The target is a CAP domain-containing protein from Paenibacillus xerothermodurans, and the sequence shown may be just one domain of it. The binding site is a helical surface that mixes nonpolar side chains with polar and charged ones.

Target sequence: MSSFYPEASSTLVSAYERQSFDLANAARAKLGMSPFAWDDRIAGTARKHSQDMAANDFFDHNNLQGASPFDRMKRDGIKIRAAAENIAAGQTSAIFAHHGWMNSEGHRKNLLSDIKRLGVGVAFGGSMSIYYTQNFYTP

Starting sequence of the 77-residue minibinder: EDELEFDWDKVKKKLNKKYIKNDDEKFDRFRKYVDPSGNGLVSLQDTVEGLLKILGMSLEDVNAFMVDIIIDQALKQ

Predicted starting complex, target first:
């Protein structure tokens, strides 16, 4: 009974994360590319970063301890051959974040890359109200 | 800016092909909502709301339509 509130909040976060993942794969499908496979561990890494940015009011690929996306993936036990990250803040819909990424050459390259796996993490809060992290990797 | 540039003839054809089956009344309400000035520059927010609320499209169909539009404009640059 008492756990319903955290699950409702978790459901909203998961819906945003899934929508971002689905938009990335819809774009790849339109261009005849293989879809990303969802990866729960890298999604957890991504969500921790979004939570960190929201909780500590920063917006950067590196956390306040200087750890890069690669450092955080390795710290979470993920063996990577290639990796990338997109971040966004403030967009109230995953569609708007996707639009911004597709109109930035560097972010677009990640969405259209030959990397194999994607996990998305979203957090509400902080000064920008919502934070998105996409972590991409090939084992 | 979070804006899209619409060619309304092209947009109407895309919508009629898959989503709204030539319902001109619904299309005209949608166009008026997202582009009241008639200049073809429309916001992302108004577009998504119009697709959902005026055209009654599912979220899956809105995602597909929006991805198609976003790709076309991003790759033309």
């Amino acid at each position: 009974m008492s756990s319903f509130y955290p699950e409702a909040s978790s459901t909203l976060v998961s819906a945003y994360e899934r929508q971002s993942f689905d938009l990335a794969n819809a774009a790849r499908a339109k261009l005849g590319m293989s879809p990303f496979a969802w990866d729960d561990r890298i999604a957890g890494t991504a969500r921790k970063h979004s939570q960190d940015m929201a909780a500590n009011d920063f917006f950067d690929h590196n956390n306040l301890q200087g750890a890069s996306p690669f450092d955080r993936m390795k710290r979470d036990g993920i063996k990577i051959r290639a990796a990338a990250e997109n971040i966004a803040a403030g967009q109230t819909s995953a569609i708007f974040a996707h639009h911004g990424w597709m109109n930035s050459e560097g972010h677009r390259k990640n969405l259209l890359s030959d990397i194999k796996r994607l996990g998305v993490g979203v957090a509400f809060g902080g000064s920008m109200s919502i934070y998105y992290t996409q972590n991409f990797y090939t084992p | 800016e979070d804006e899209l540039e619409f060619d309304w003839d092209k947009v109407k054809k895309k919508l009629n092909k898959k989503y709204i089956k030539n319902d001109d009344e619904k299309f005209d309400r949608f166009r008026k909502y997202v582009d009241p000035s008639g200049n073809g520059l429309v916001s992302l927010q108004d577009t998504v709301e119009g697709l959902l609320k005026i055209l009654g499209m599912s979220l899956e169909d809105v995602n597909a339509f929006m991805v198609d539009i976003i790709i076309d404009q991003a790759l033309k640059q």

The binder's third helix meets target I95, F96 and H99, while its fourth crosses the target's Q19 to L31 stretch and reaches I95, H99 and M102. Each trial makes substitutions in the parent, the best design so far. Every structure and every effect on binding described here comes from computation, not experiment.

## Trial 1: L44W/Q45V/V67I

How would you describe the impact of L44W/Q45V/V67I on binding? Strongly negative, most likely. In the parent, binder L44 rests against target F96 and H99, Q45 against F96, and V67 against L23, A26 and A27. The variant cannot be placed reliably. Tryptophan and isoleucine add bulk that may crowd the interface, but no single substitution can be blamed.

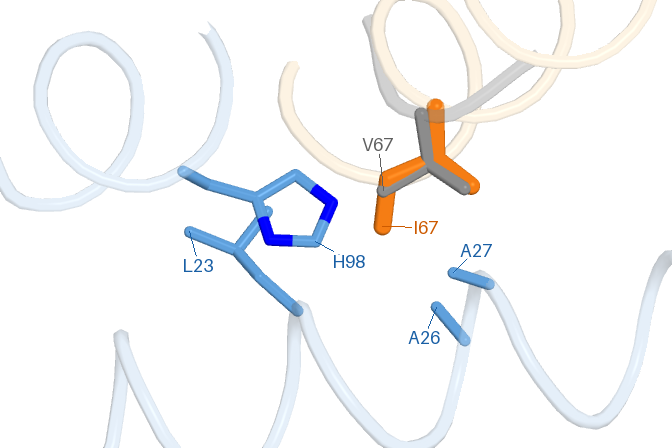
V67I, laid onto the parent's pose, near target L23, A26, A27 and H98, with the old side chain gray, the new one orange and target residues blue. Dashes in these pictures mark polar contacts in a single prediction; the text follows the consensus of the predictions, so the two can differ.

## Trial 2: E1D/Q45L/L75Q

Which binds more tightly, E1D/Q45L/L75Q or the parent? The parent, by a wide predicted margin. Binder E1 only grazes target H99, and L75 grazes L31 and R108. Q45 has the firmest contact, with target F96, which makes its replacement a suspect, though the variant yields no dependable structure to check.

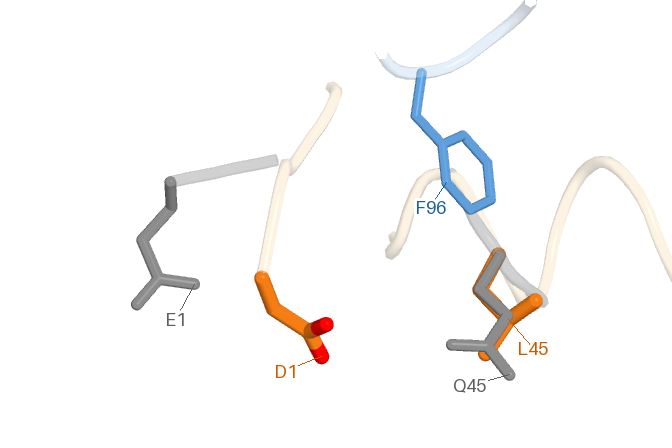
Q45L and E1D, with target F96.

## Trial 3: Q45N

Does Q45N disrupt association with the target? Yes, it is predicted to. Asparagine keeps glutamine's amide and still meets target F96, so the contacts leave the loss unexplained. Being one carbon shorter, it may cover the aromatic ring less well.

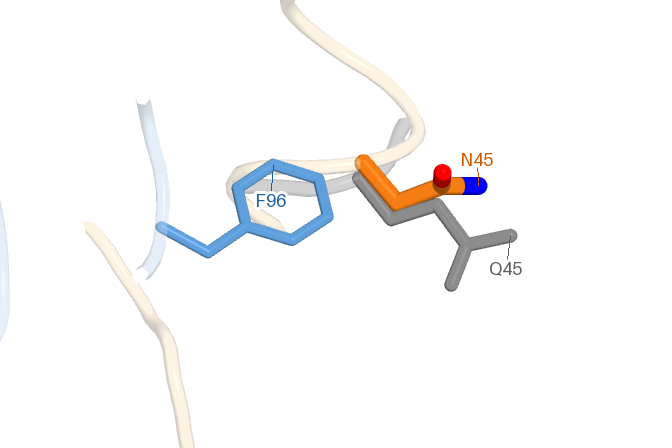
Q45N beside target F96.

## Trial 4: Q45H/D68K/L75F

Does Q45H/D68K/L75F strengthen the binder's hold? No, modelled binding gets much weaker, and no trustworthy pose emerges. Binder D68 forms a salt bridge with target K30, so a lysine here could turn attraction into repulsion. The new rings at 45, by target F96, and at 75, by L31 and R108, may also contribute.

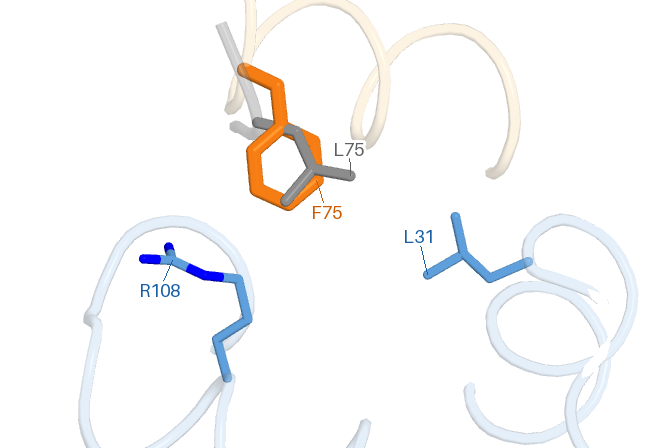
L75F, laid onto the parent's pose, near target L31 and R108.

## Trial 5: L59R/M66R/A74S

True or false: L59R/M66R/A74S would cost the binder some binding. True, and the predicted loss is large, with the binder's placement left uncertain. In the parent, L59 brushes target Q19, M66 lies against I95, and A74 against M102. Those last contacts are nonpolar, and probably suit a charged arginine or a polar serine poorly.

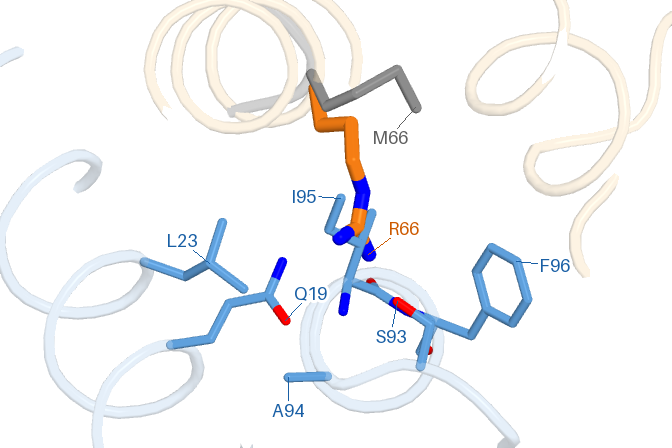
M66R, laid onto the parent's pose, among target Q19, L23, S93, A94, I95 and F96.

## Trial 6: L59R

What is the impact of L59R alone? Negligible, most likely. The leucine's faint touch on target Q19 gives way to an arginine with no lasting target contact. This points to M66R, A74S or both as the source of the previous trial's loss.

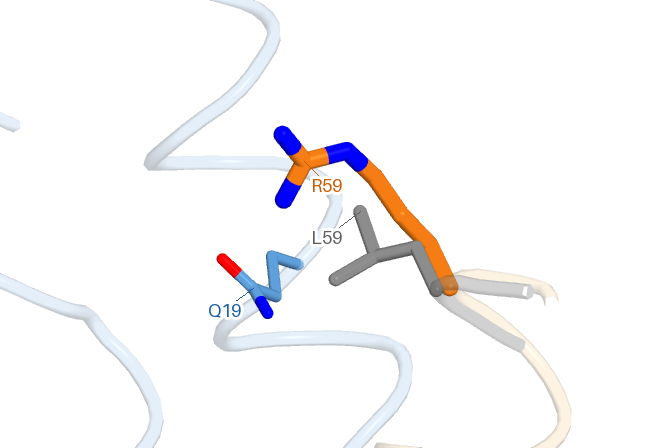
L59R near target Q19.

## Trial 7: E3K/N63T/I71L

Compare E3K/N63T/I71L with the parent: which binds more tightly? Neither; they are predicted to be about equal, so the parent stays. Binder K3 gains a backbone hydrogen bond to target H99, which E3 only skimmed. T63 still meets target L23 but lacks the asparagine's hydrogen bond to Q19, and L71 keeps K30 and L31 while losing A27. Binder V48 also leaves target I95. Gains and losses may cancel.

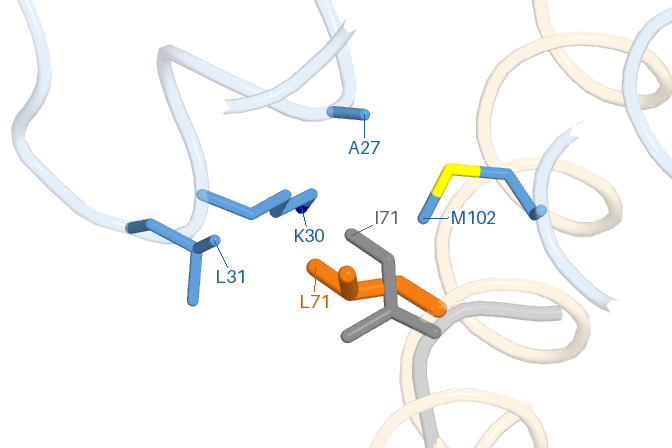
I71L with target A27, K30, L31 and M102.

## Trial 8: D2E/L4N/I70L

Does D2E/L4N/I70L disrupt association? Yes, severely in the prediction, which finds no convincing bound arrangement. Binder D2 and L4 merely skirt target H99, whereas I70 sits against H99 and M102. Leucine branches farther from the backbone than isoleucine and may fit that spot badly, but it is not tested alone.

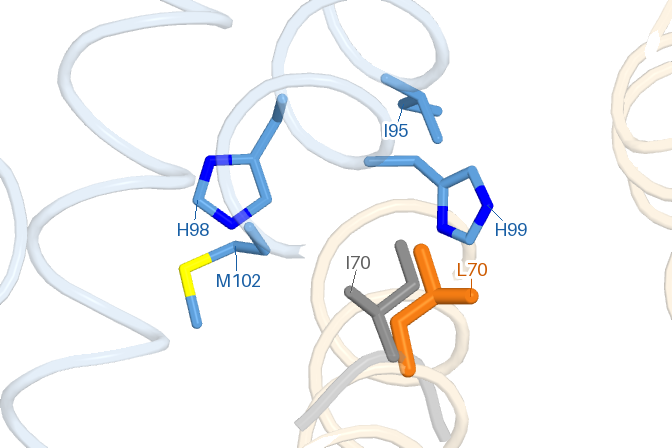
I70L among target I95, H98, H99 and M102.

## Trial 9: N63L

Does N63L tighten the binder's grip? No, computed binding falls sharply. Binder N63 hydrogen-bonds to target Q19 and touches L23; the leucine does neither and meets I95 instead. The variant carrying T63 also lacked that bond without a net penalty, so leucine's larger, wholly nonpolar side chain may be part of the problem.

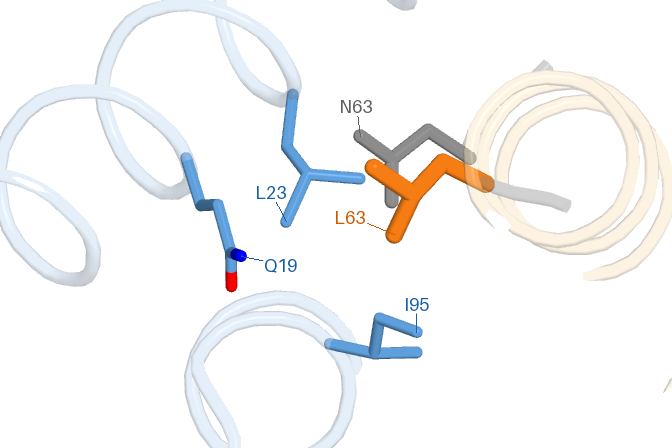
L63 in place of N63, with target Q19, L23 and I95.

## Trial 10: L44Q

True or false: L44Q would cost the binder some binding. True; a great deal is predicted to go. Leucine gives the binder a nonpolar surface against the rings of target F96 and H99, and with glutamine the complex has no credible pose. Burying a polar amide there is probably costly.

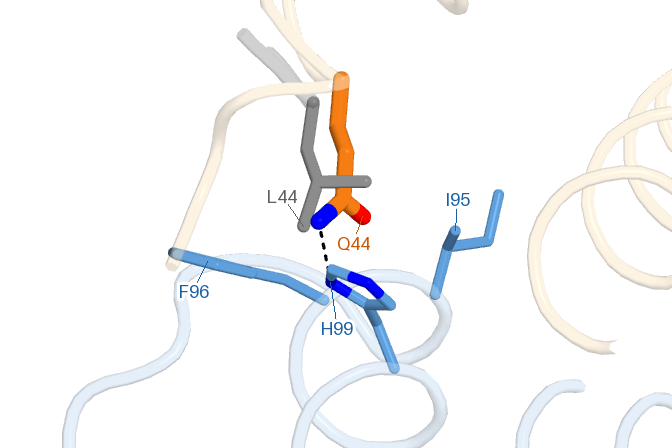
L44Q near target I95, F96 and H99.

## Trial 11: L4K

How would you describe the effect of L4K on binding? Negative, most likely. In the binder's first strand, L4 has only a glancing contact with target H99, while the lysine forms a hydrogen bond to it. The contacts do not account for the loss, a reminder that an added bond need not improve a design.

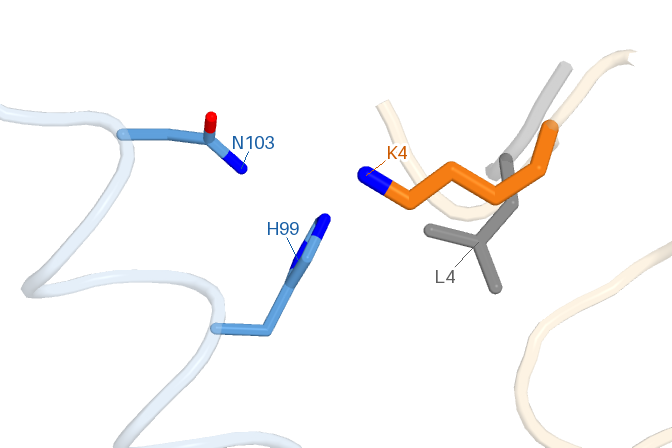
L4K with target H99 and N103.

## Trial 12: V67A

Which binds more tightly, V67A or the parent? V67A is predicted to, and it becomes the new parent. Valine touches target L23, A26 and A27, and alanine only A26. Elsewhere, though, binder I71 now reaches target M102 and L112, and binder D72 gains a salt bridge with K30. The smaller side chain probably lets the fourth helix settle more snugly.

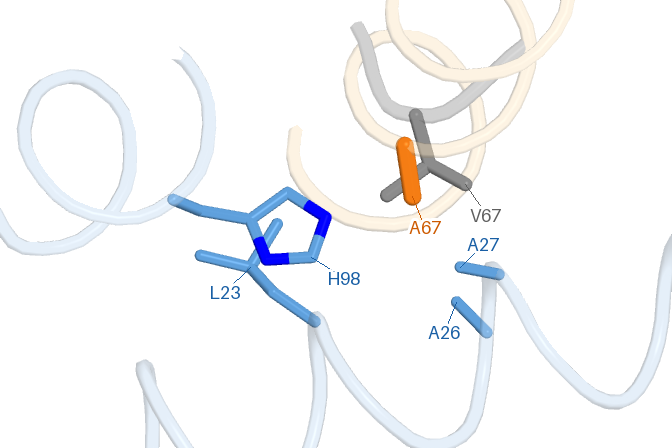
V67A beside target L23, A26, A27 and H98.

## Trial 13: N63T/A64K/I71L

Does N63T/A64K/I71L disrupt association? No, association is predicted to improve, and this variant becomes the parent. Binder T63 keeps the hydrogen bond to target Q19 and the contact with L23, and now leans on D22. K64, like the alanine before it, just brushes target A26. L71 retains target A27, K30, L31 and M102 but gives up L112. Binder A67 picks up target L23, while D72 loses its salt bridge.

N63T/I71L brought no net gain in trial 7, alongside E3K and with valine at 67. The difference could come from A67, K64 or the absence of K3, so no one substitution earns the credit.

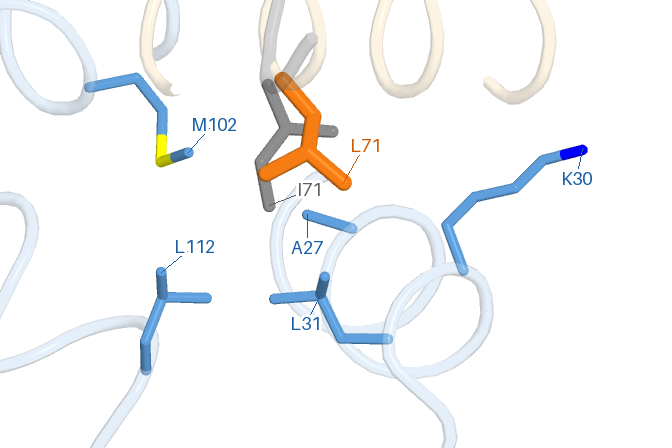
I71L with target A27, K30, L31, M102 and L112.

## Trial 14: E1Q/D2N/L4I

Does E1Q/D2N/L4I strengthen the hold on the target? No, predicted binding stays roughly where it was. In this parent, E1 makes a backbone hydrogen bond to target H99. Q1 loses it, I4 drops the leucine's slight touch on H99, and N2 grazes F96 as well as H99. These N-terminal contacts seem to contribute little.

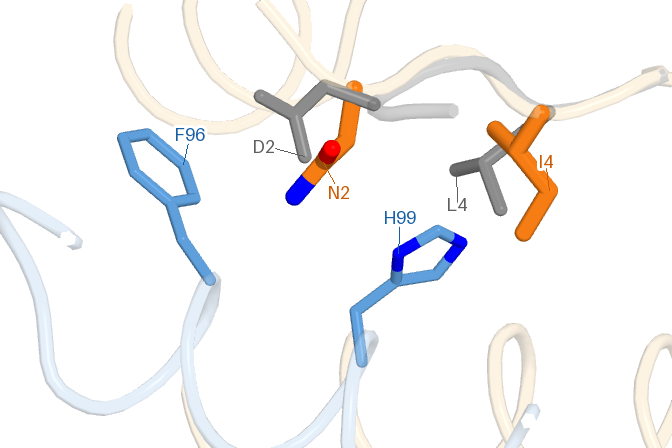
D2N and L4I near target F96 and H99.

## Trial 15: L59H

True or false: L59H would cost the binder some binding. False; binding is expected to be retained, without a gain. Like arginine earlier, histidine gives up the marginal contact with target Q19, which suggests that binder position 59 lies outside the working interface.

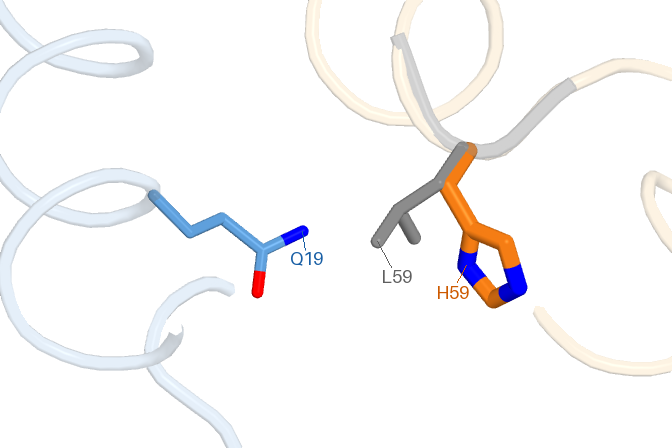
L59H near target Q19.

## Trial 16: V48T/Q73M/L75I

What does V48T/Q73M/L75I do to binding? It most likely weakens it. Binder V48 nestles against target I95, but threonine, which swaps a methyl for a hydroxyl, hardly reaches it. M73 loses light contacts with target H99 and N103, and I75 with L31. The thinner nonpolar contact at 48 is a plausible cause, though not an isolated one.

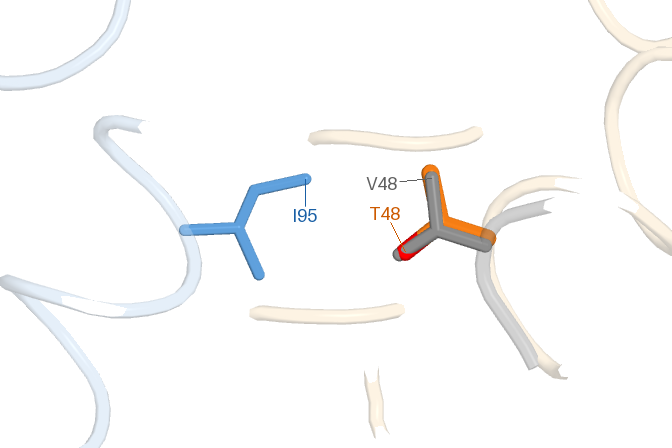
V48T beside target I95.

## Trial 17: E1Q/E60K/Q73D

Between E1Q/E60K/Q73D and the parent, which binds more tightly? Neither; they look equivalent in the prediction. Binder Q1 again lacks the backbone hydrogen bond to target H99. Position 60 has no persistent target contact with either charge, and D73 stays faintly in touch with target N103 but not H99. All appear peripheral.

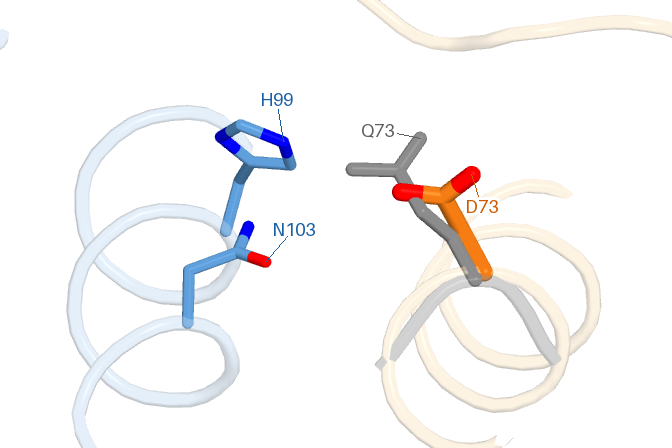
Q73D near target H99 and N103.

## Trial 18: V48Q/L71V/L75V

Does V48Q/L71V/L75V disrupt association? Yes, modelled association is weaker. Yet binder Q48 still meets target I95, V71 keeps the leucine's partners A27, K30, L31 and M102, and V75 sits more firmly on L31 than leucine did. The contacts offer no clear reason. A polar group beside I95, as in trial 16, or less bulk at 71 could be responsible.

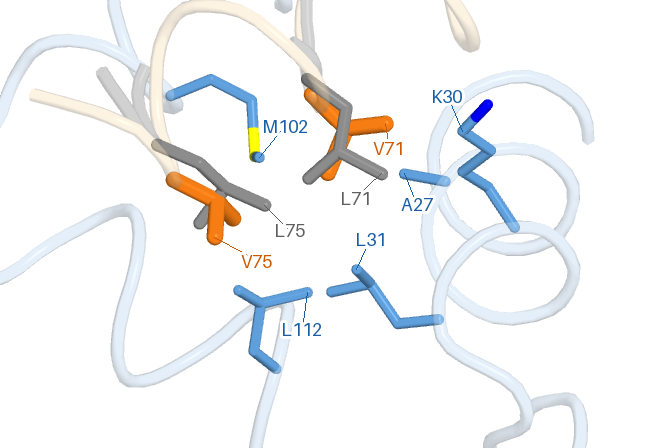
L71V and L75V with target A27, K30, L31, M102 and L112.

## Trial 19: L4I/K17E/Y33F

Does L4I/K17E/Y33F strengthen binding? No, the computed result is about unchanged. Binder I4 lies more closely against target H99 than L4 did, to no evident benefit. Positions 17, in a binder loop, and 33, in its second helix, make no stable target contact before or after.

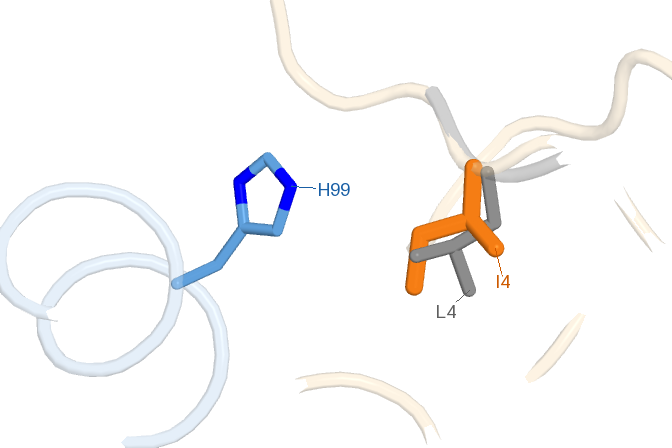
L4I beside target H99.

## What this target wants

The best design is the trial 13 variant, carrying N63T/A64K/V67A/I71L. It is predicted to bind far better than the start, with a confidently modelled interface.

Final sequence: EDELEFDWDKVKKKLNKKYIKNDDEKFDRFRKYVDPSGNGLVSLQDTVEGLLKILGMSLEDVTKFMADIILDQALKQ

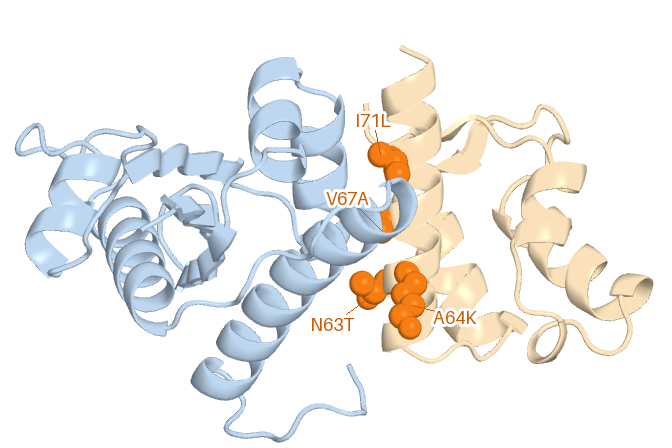
The final complex, with the target pale blue, the binder pale orange and side chains that differ from the start as orange spheres.

On the binder's third helix, the predictions favor leucine at 44 against target F96 and H99, glutamine over asparagine at 45 against F96, and, less certainly, nonpolar valine at 48 against I95.

On the fourth helix, the clearest preference is for alanine over valine at 67, facing target L23 and A26. Threonine at 63 offers a compact polar partner for target Q19, and leucine at 71 covers A27, K30, L31 and M102, though their benefit appears only in combination with K64 and A67. The predictions also favor keeping binder M66, I70 and A74 on the patch around target I95, H99 and M102, and acidic D68 opposite K30, but these are only ever changed in groups.

They argue against glutamine at binder position 44, leucine at 63 and lysine at 4, and more tentatively against polar groups at 48, 66 or 74 and a positive charge at 68. The substitutions tried at 17, 33, 59 and 60 offer no predicted gain. Overall, the favored binder matches the target's nonpolar surface closely, without excess bulk, and offers polar partners to Q19 and K30.